The binder covers a largely hydrophobic surface on its target, a DUF2922 domain-containing protein from Marinilactibacillus. The surface spans a helix, the strands beside it and the loops at either end, with a few lysines among the nonpolar side chains. The binder is a 125-residue nanobody, numbered sequentially along its chain rather than by an antibody scheme. All structures and binding outcomes here are computed predictions, not assay measurements.

The target sequence, possibly one domain of the full protein: MSTTLELRFKTGEGKSKTLGISQPVMGLDSEVVEAAMQKVVDQNMFEKEGVNLFESIKGARYVTRTVDELFETE

The starting binder: QVQLVESGGGSVQAGGSLRLSCAASGSTSGIFLVGWFRQAPGKEREGVAALATGDGETYYANSVKGRFTVSLDNAKNTVYLQMNSLKPEDTALYYCAALALGRISPGRPGYTDYWGQGTQVTVSA

Computed backbone of the complex, before any changes:
């Protein structure tokens, strides 16, 4: 079982861009996470091919993945 | 707490190369973005390059794209900035910075940015 905190942004073309944090501190308040994301947006100088990748905040979520292995050879 | 220490600055002629290093000491848990900023005399501090620690994706200011490369050595907790084809306009004090989401004290989650003291890069014509 693994958990990632996904920080989701909108690009200047309206597409999504995500920054991931592995093994995050759990229980972060939404306001704290949003403030950190706003610091990324405020840099306002990260672009690729003329598109600002961190134009605005889209959201943040914890994502947990589990694997029930049915079998494995070796 | 994290301490960031830059090294590798100096003087070089235009067209030359330098490699800056930023060593992190302390707990780096929760750092999700690391990068380089610079400030020239009489100008505002500007972002130069950044690296997302989750997937290793890199970002560059247009003024340095194609000339500078940011990288991370996780084993050494060190971020590098390789600067090639240097121009006099690259003359600045270069800062390493990191942004983290984690605990700032027991039971108090928060965000923190860490900054180094800076290393001078001077490029002569």
């Amino acid at each position: 079982m693994s958990t990632t905190l996904e920080l989701r942004f909108k690009t200047g073309e309206g597409k999504s861009k995500t920054l991931g944090i592995s093994q995050p501190v759990m229980g972060l308040d939404s306001e704290v996470v949003e403030a950190a994301m706003q610091k990324v947006v405020d840099q306002n100088m990260f672009e690729k091919e003329g598109v600002n990748l961190f134009e605005s905040i889209k959201g943040a979520r914890y994502v947990t993945r589990t694997v029930d292995e049915l079998f494995e050879t070796e | 707490q994290v301490q960031l220490v830059e090294s590798g600055g100096g003087s070089v002629q235009a067209g030359g190369s330098l490699r800056l290093s930023c060593a992190a000491s302390g707990s780096t848990s929760g750092i999700f973005l690391v990068g380089w900023f610079r400030q020239a005399p009489g100008k505002e501090r500007e972002g130069v390059a950044a690296l997302a620690t989750g997937d290793g994706e890199t970002y560059y200011a247009n003024s340095v794209k194609g000339r500078f490369t940011v990288s991370l050595d996780n084993a050494k907790n060190t971020v590098y900035l390789q600067m090639n084809s240097l121009k006099p306009e690259d003359t600045a004090l270069y800062y390493c910075a990191a942004l983290a989401l984690g605990r700032i004290s027991p039971g108090r989650p928060g965000y923190t940015d860490y900054w180094g003291q800076g290393t001078q890069v001077t490029v002569s014509a």

In the starting model, the binder's CDR1 and CDR3 lie against the target's strands and helix, while CDR2 reaches the loop around target F46 and K48. Each round makes substitutions in the running best, which at first is this starting design.

Round 1 tries E57D in CDR2, where the glutamate forms salt bridges with target K17 and K48. The variant is predicted to engage the target about as strongly as the running best, which stays in place. Aspartate keeps both bridges, and binder Y59 gains a hydrogen bond to K17. The flexible lysines can probably accommodate a shorter acid.

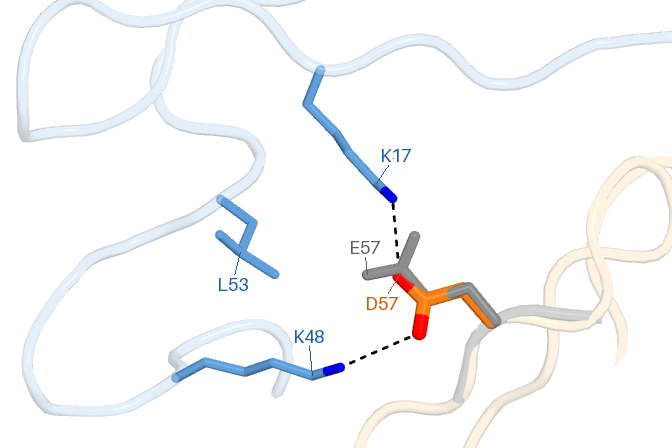
E57D near target K17, K48 and L53, with the old side chain gray, the new one orange and target residues blue. Throughout, dashed lines are the polar contacts of just the one model drawn; a bond that most other predictions lack is treated as absent in the text.

Round 2 makes Y59D, replacing a CDR2 tyrosine that rests against target F46, K48, L53 and F54. Carrying it, the binder is predicted to be far weaker. Aspartate retains only L53, the pose shifts, and target K48 loses its salt bridge to binder E57 and its backbone hydrogen bond with binder T58. A small charged group is probably a poor replacement for a broad ring on this nonpolar patch.

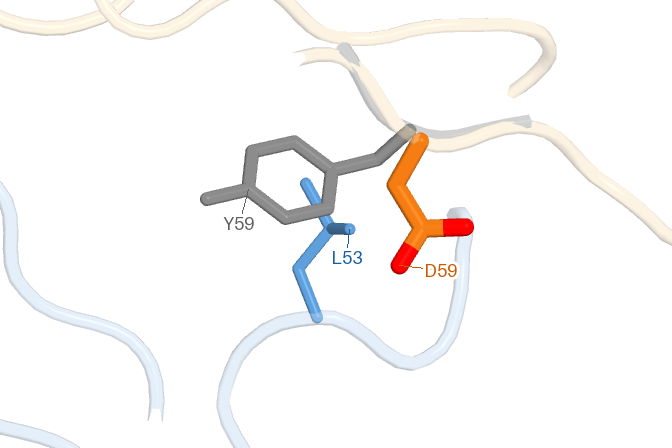
Y59D beside target L53, with the old binder laid onto the new pose.

Round 3 combines G30L, G54V, E57T and L101F. The glycines graze target I21 and G20 respectively, E57 pairs with the lysines, and L101 in CDR3 sits among target L7, I21, V32, V33 and A36. The model gives a large loss in affinity. V54 and F101 find new hydrophobic partners, but T57 forms no salt bridges and the T58 hydrogen bond disappears. Loosening around target K48 may outweigh the added packing, though no substitution is isolated.

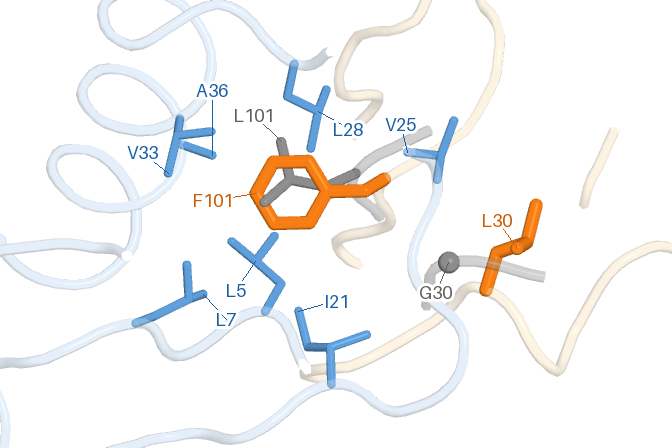
L101F and G30L with target L5, L7, I21, V25, L28, V33 and A36.

Round 4 tests A50F, at a CDR2 alanine touching target F46. The variant's predicted affinity rises above the running best, and A50F is carried forward. The ring meets both M45 and F46 of the target, probably filling nonpolar space that a methyl group leaves open. The gain comes even though binder D113 loses its salt bridge to target K39.

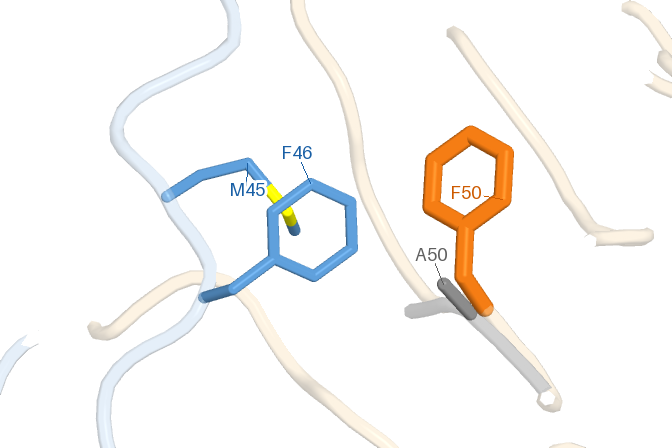
A50F with target M45 and F46.

Round 5 introduces A52F, where the CDR2 alanine only brushes target L19. This variant is expected to engage the target about as strongly as the running best and is not kept. The ring reaches target L19, V40, F46 and F54, while binder L33 loses L19 and V40, and E57 loses its bridge to K17. One side chain seems to take over another's job for little net benefit.

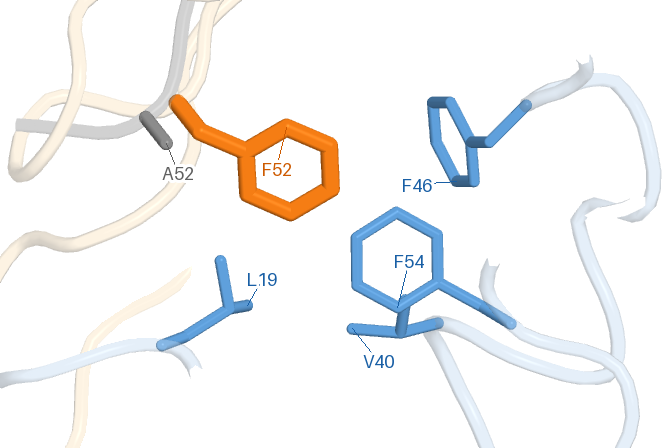
A52F among target L19, V40, F46 and F54.

Round 6 brings together D55S, T58I and L101V. D55 lightly touches target K17, T58 makes the backbone hydrogen bond to K48, and L101 fills the hollow between helix and strands. With these, the binder is predicted to be much weaker. S55 and I58 make no lasting contact, and V101 reaches only target A36. Valine is plausibly too short, although the lost hydrogen bond could also contribute.

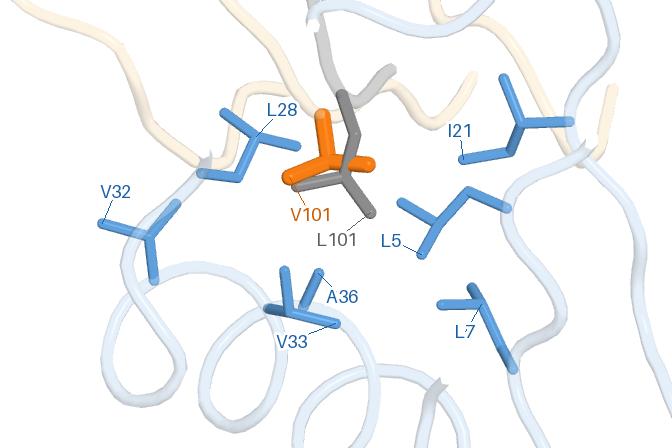
L101V with target L5, L7, I21, L28, V32, V33 and A36.

Round 7 tries G54Y, at the CDR2 glycine that skims target G20. Modelling shows essentially no change in affinity, so the running best stands. The tyrosine lies across target T4, G20 and S22. These small or polar strand residues may offer a ring little hydrophobic surface to bury.

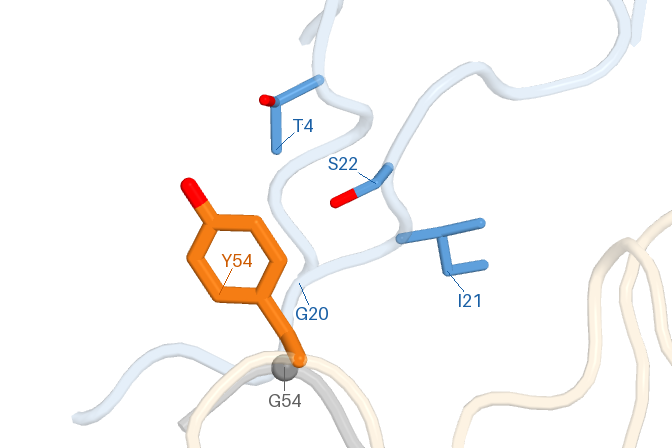
G54Y with target T4, G20, I21 and S22.

Round 8 makes G30S, A52Y and R103T. G30 and A52 sit at the fringes of target I21 and L19, and R103 in CDR3 leans on target V25. Predicted affinity sinks below the running best. Y52 meets target L19 and G20 and hydrogen bonds to the G20 backbone, missing the aromatic residues that phenylalanine reached, while T103 hardly touches V25. Either difference could matter.

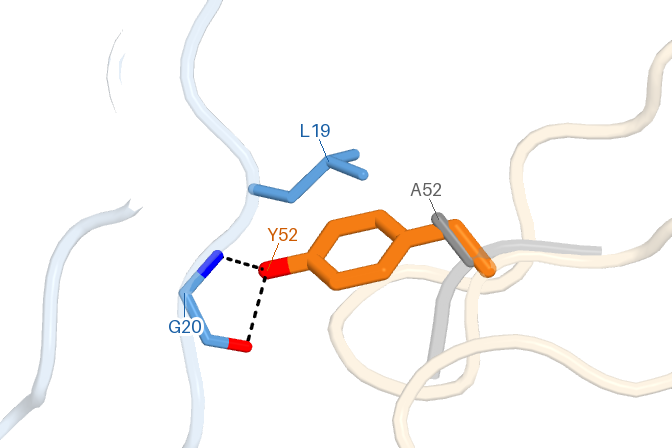
A52Y with target L19 and G20.

Round 9 combines T53Q, E57Q, Y59D and Y111L. T53 grazes target G20, E57 pairs with K17 and K48, Y59 covers the F46 patch, and Y111 in CDR3 lies on target A36 and K39. The variant is predicted to engage the target far less strongly. L111 keeps its partners, but Q57 offers only a hydrogen bond to K17, and D59 again holds only L53. Given round 2, Y59D could account for the loss by itself.

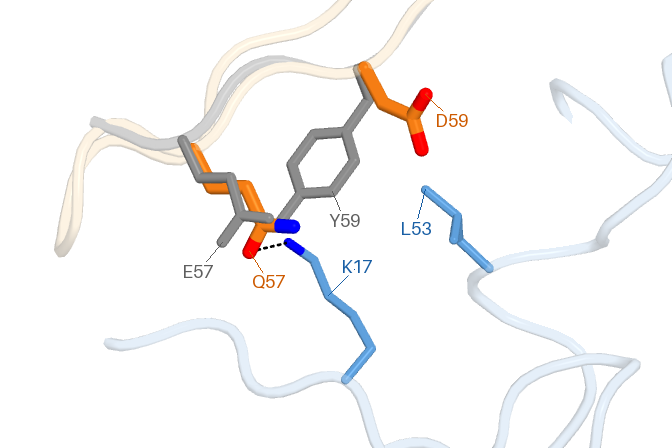
Y59D and E57Q with target K17 and L53, the old binder laid onto the new pose.

Round 10 tests F50Q, G110L and Y111F. F50 contacts target M45 and F46, G110 brushes L28 and V32, and Y111 rests on the helix. Carrying these, the binder is expected to be weaker. F111 keeps its helix contacts, but Q50 loses M45, and binder P109 comes away from target V25, G27 and L28. A polar residue at 50 probably undoes the earlier gain, and replacing G110 may reshape CDR3.

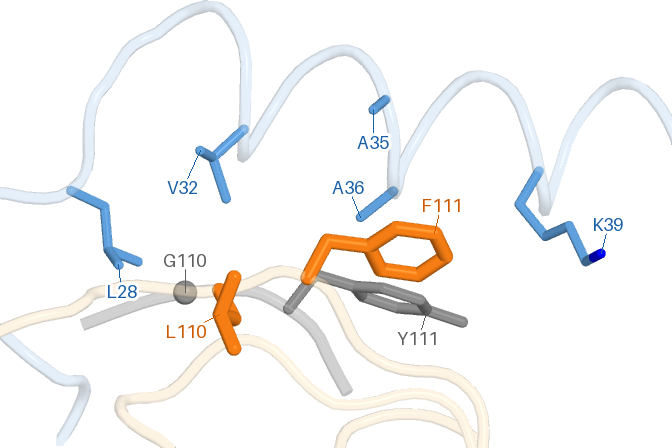
Y111F and G110L with target L28, V32, A35, A36 and K39.

Round 11 introduces D55N, E57S and L101I, changing the acids near target K17 and the leucine in the hollow. The computed result is a large loss in affinity. Neither N55 nor S57 holds a steady contact, binder T58 and Y59 release target K48, and I101 no longer reaches target L7. Lost charge pairing and isoleucine's different branching are both plausible causes.

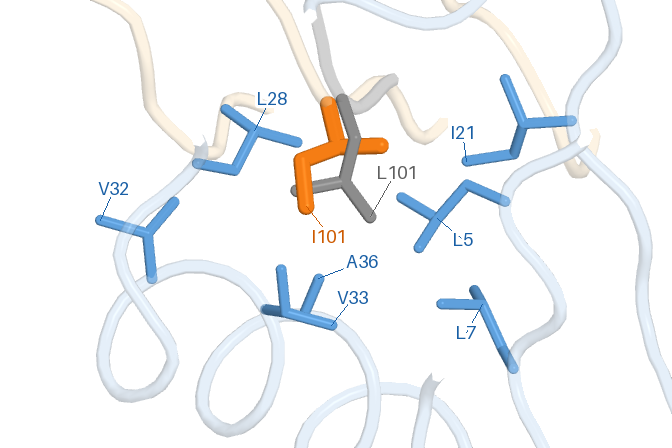
L101I with target L5, L7, I21, L28, V32, V33 and A36.

Round 12 makes F32W, F50R, Y59V and Y111W. F32 in CDR1 touches target L7, L19, I21 and V40, F50 and Y59 both meet target F46, and Y111 lies on A36 and K39. Predicted affinity falls far below the running best. Both tryptophans add contacts, but the pose shifts, R50 loses M45 and F46, V59 loses K48 and F54, and the T58 hydrogen bond breaks. Extra bulk elsewhere apparently cannot compensate for stripping the rings from CDR2.

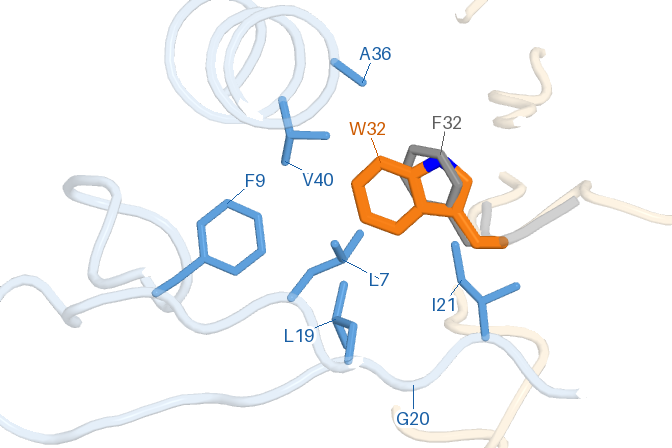
F32W with target L7, F9, L19, G20, I21, A36 and V40.

Round 13 tries Y111I alone, at the tyrosine on target A36 and K39. The variant is predicted to engage the target less strongly than the running best. Isoleucine keeps both partners and the D113 salt bridge returns, yet binder L33 loses target L19 and V40, and L101 loses L28. The cost may be indirect, arising from how neighbouring side chains settle.

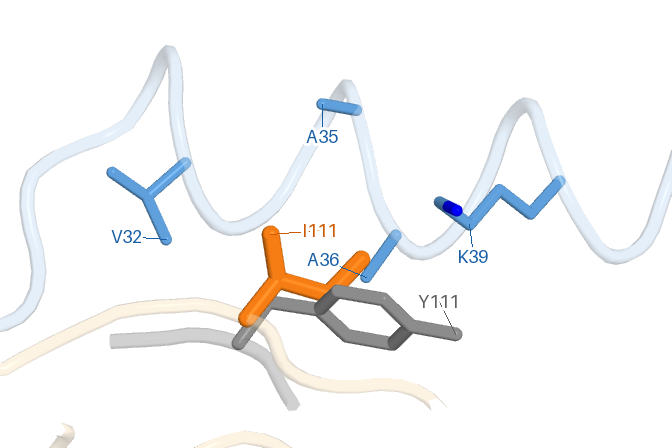
Y111I with target V32, A35, A36 and K39.

Round 14 combines L33F, F50A and L101I. L33 in CDR1 touches target L19 and V40, F50 sits on M45 and F46, and L101 occupies the hollow. With these, the binder is expected to be far weaker. F33 trades V40 for target F54, A50 gives up M45, and I101 loses L7 and I21. Reversing round 4 probably hurts, and isoleucine again seems to fit the strand side of the hollow poorly.

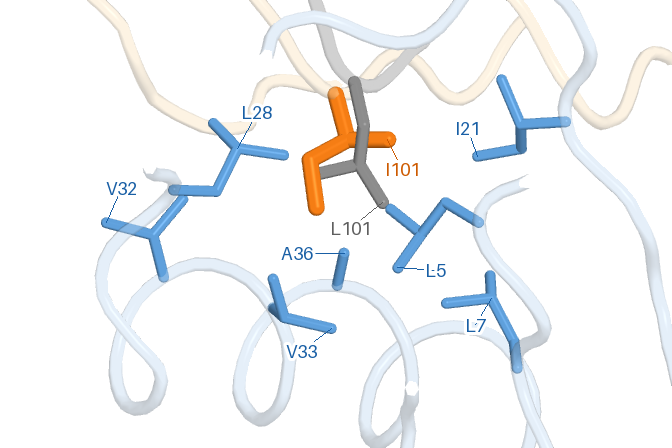
L101I with target L5, L7, I21, L28, V32, V33 and A36.

Round 15 tests A52V, G102S and Y111F. A52 and G102 make glancing contact with target L19 and V25 respectively, and Y111 lies on the helix. The model indicates a loss in affinity. V52 settles against L19 and F111 adds target A35, but binder F32 and L33 both lose target V40, and L33 also loses L19. As in round 13, a loosened CDR1 may be responsible.

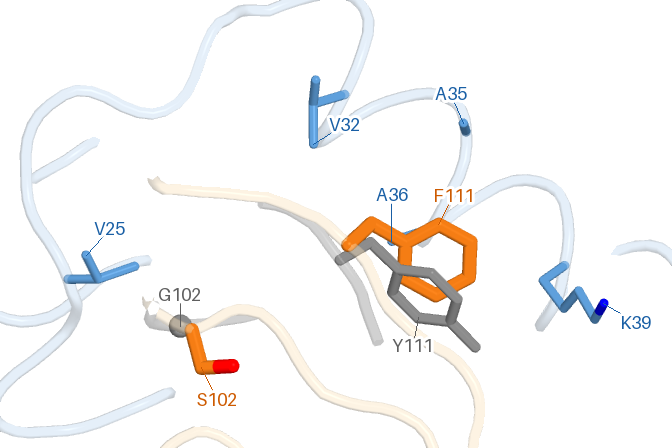
Y111F and G102S with target V25, V32, A35, A36 and K39.

Round 16 makes F50W, L101D and R103E, at residues that contact the target's M45 and F46, its hollow and its V25, respectively. Predicted affinity drops far below the running best. The model cannot place this binder reliably, so there are no contacts to interpret. Burying an aspartate among nonpolar side chains is a likely problem, though the other substitutions may share the blame.

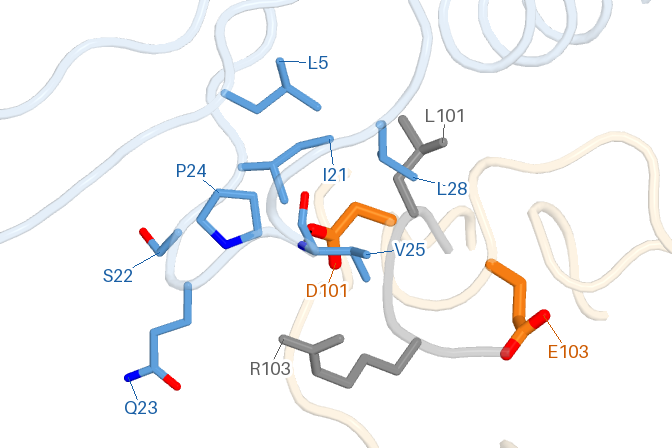
L101D and R103E with target L5, I21, S22, Q23, P24, V25 and L28.

Round 17 introduces S29E, G54Y and G102R. S29 in CDR1 has no stable partner, while G54 and G102 skim target G20 and V25. The variant is predicted to engage the target more strongly, and all three substitutions are carried forward. Y54 again covers target T4, G20 and S22, while E29 and R102 only brush V25. G54Y alone made little difference, which points to the charged residues or the combination, but the contacts do not explain the gain.

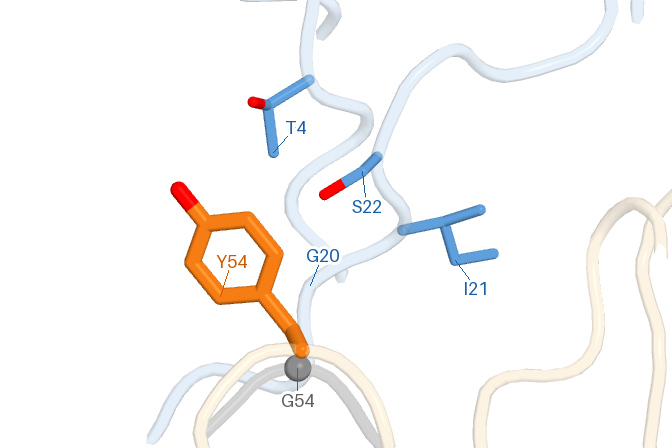
G54Y with target T4, G20, I21 and S22.

Round 18 combines A52F, P106V, Y111I and T112F. A52 grazes target L19, Y111 rests on A36 and K39, and P106 and T112 in CDR3 have no steady contacts. Carrying these, the binder is predicted to be stronger and becomes the running best. The pose shifts, and F52 nestles among target L19, V40, F46 and F54. V106 meets target E31 and A35, both V106 and I111 make backbone hydrogen bonds to K39, and F112 brushes Q43. Tested alone, A52F was neutral and Y111I unfavorable, so the benefit may depend on a rearranged CDR3, with no single substitution earning the credit.

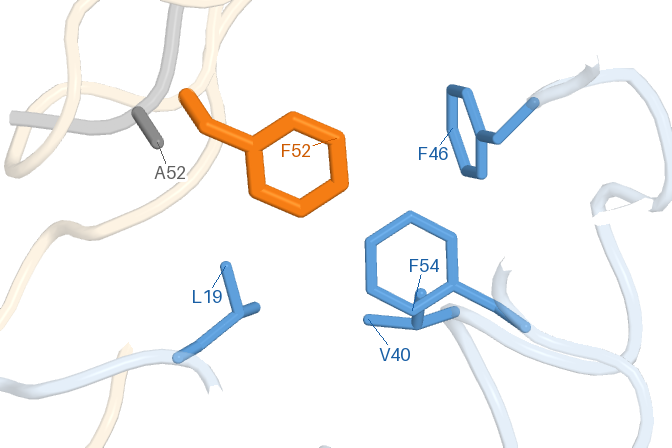
A52F among target L19, V40, F46 and F54.

That design is the overall best, carrying S29E, A50F, A52F, G54Y, G102R, P106V, Y111I and T112F. Its interface is modelled with confidence, and it is predicted to bind far better than the starting binder.

The final sequence: QVQLVESGGGSVQAGGSLRLSCAASGSTEGIFLVGWFRQAPGKEREGVAFLFTYDGETYYANSVKGRFTVSLDNAKNTVYLQMNSLKPEDTALYYCAALALRRISVGRPGIFDYWGQGTQVTVSA

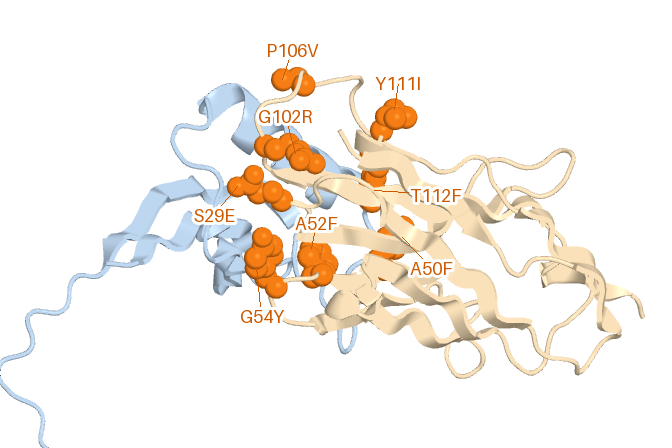
The whole final complex, with the target pale blue, the binder pale orange and side chains that differ from the start as orange spheres.

For this target, the predictions favor aromatic side chains from CDR2 on the patch around target M45, F46, L53 and F54. Phenylalanine at binder position 50 and tyrosine at 59 have the clearest support, while phenylalanine at 52 fits but gives no gain alone. The backbone hydrogen bond between binder T58 and target K48 looks worth preserving, since every variant seen to lose it is predicted to be far weaker. An acid at 57 suits the starting pose, though its salt bridges are absent from the final interface.

Between the target's helix and strands, the predictions favor keeping leucine at binder position 101, with F32 nearby on target I21, A36 and V40. Every replacement of L101 fares badly in the models, albeit always alongside other substitutions. Along the helix, the best design holds target K39 through backbone hydrogen bonds from binder V106 and I111 and a salt bridge from D113, an arrangement best treated as a set.

The predictions discourage small or polar residues at binder positions 50 and 59, a charge or a different shape at 101, and replacing Y111 in isolation. They also give little reward for bulk that merely adds contacts, especially when CDR2's hold on the target loop around F46 and K48 loosens in exchange.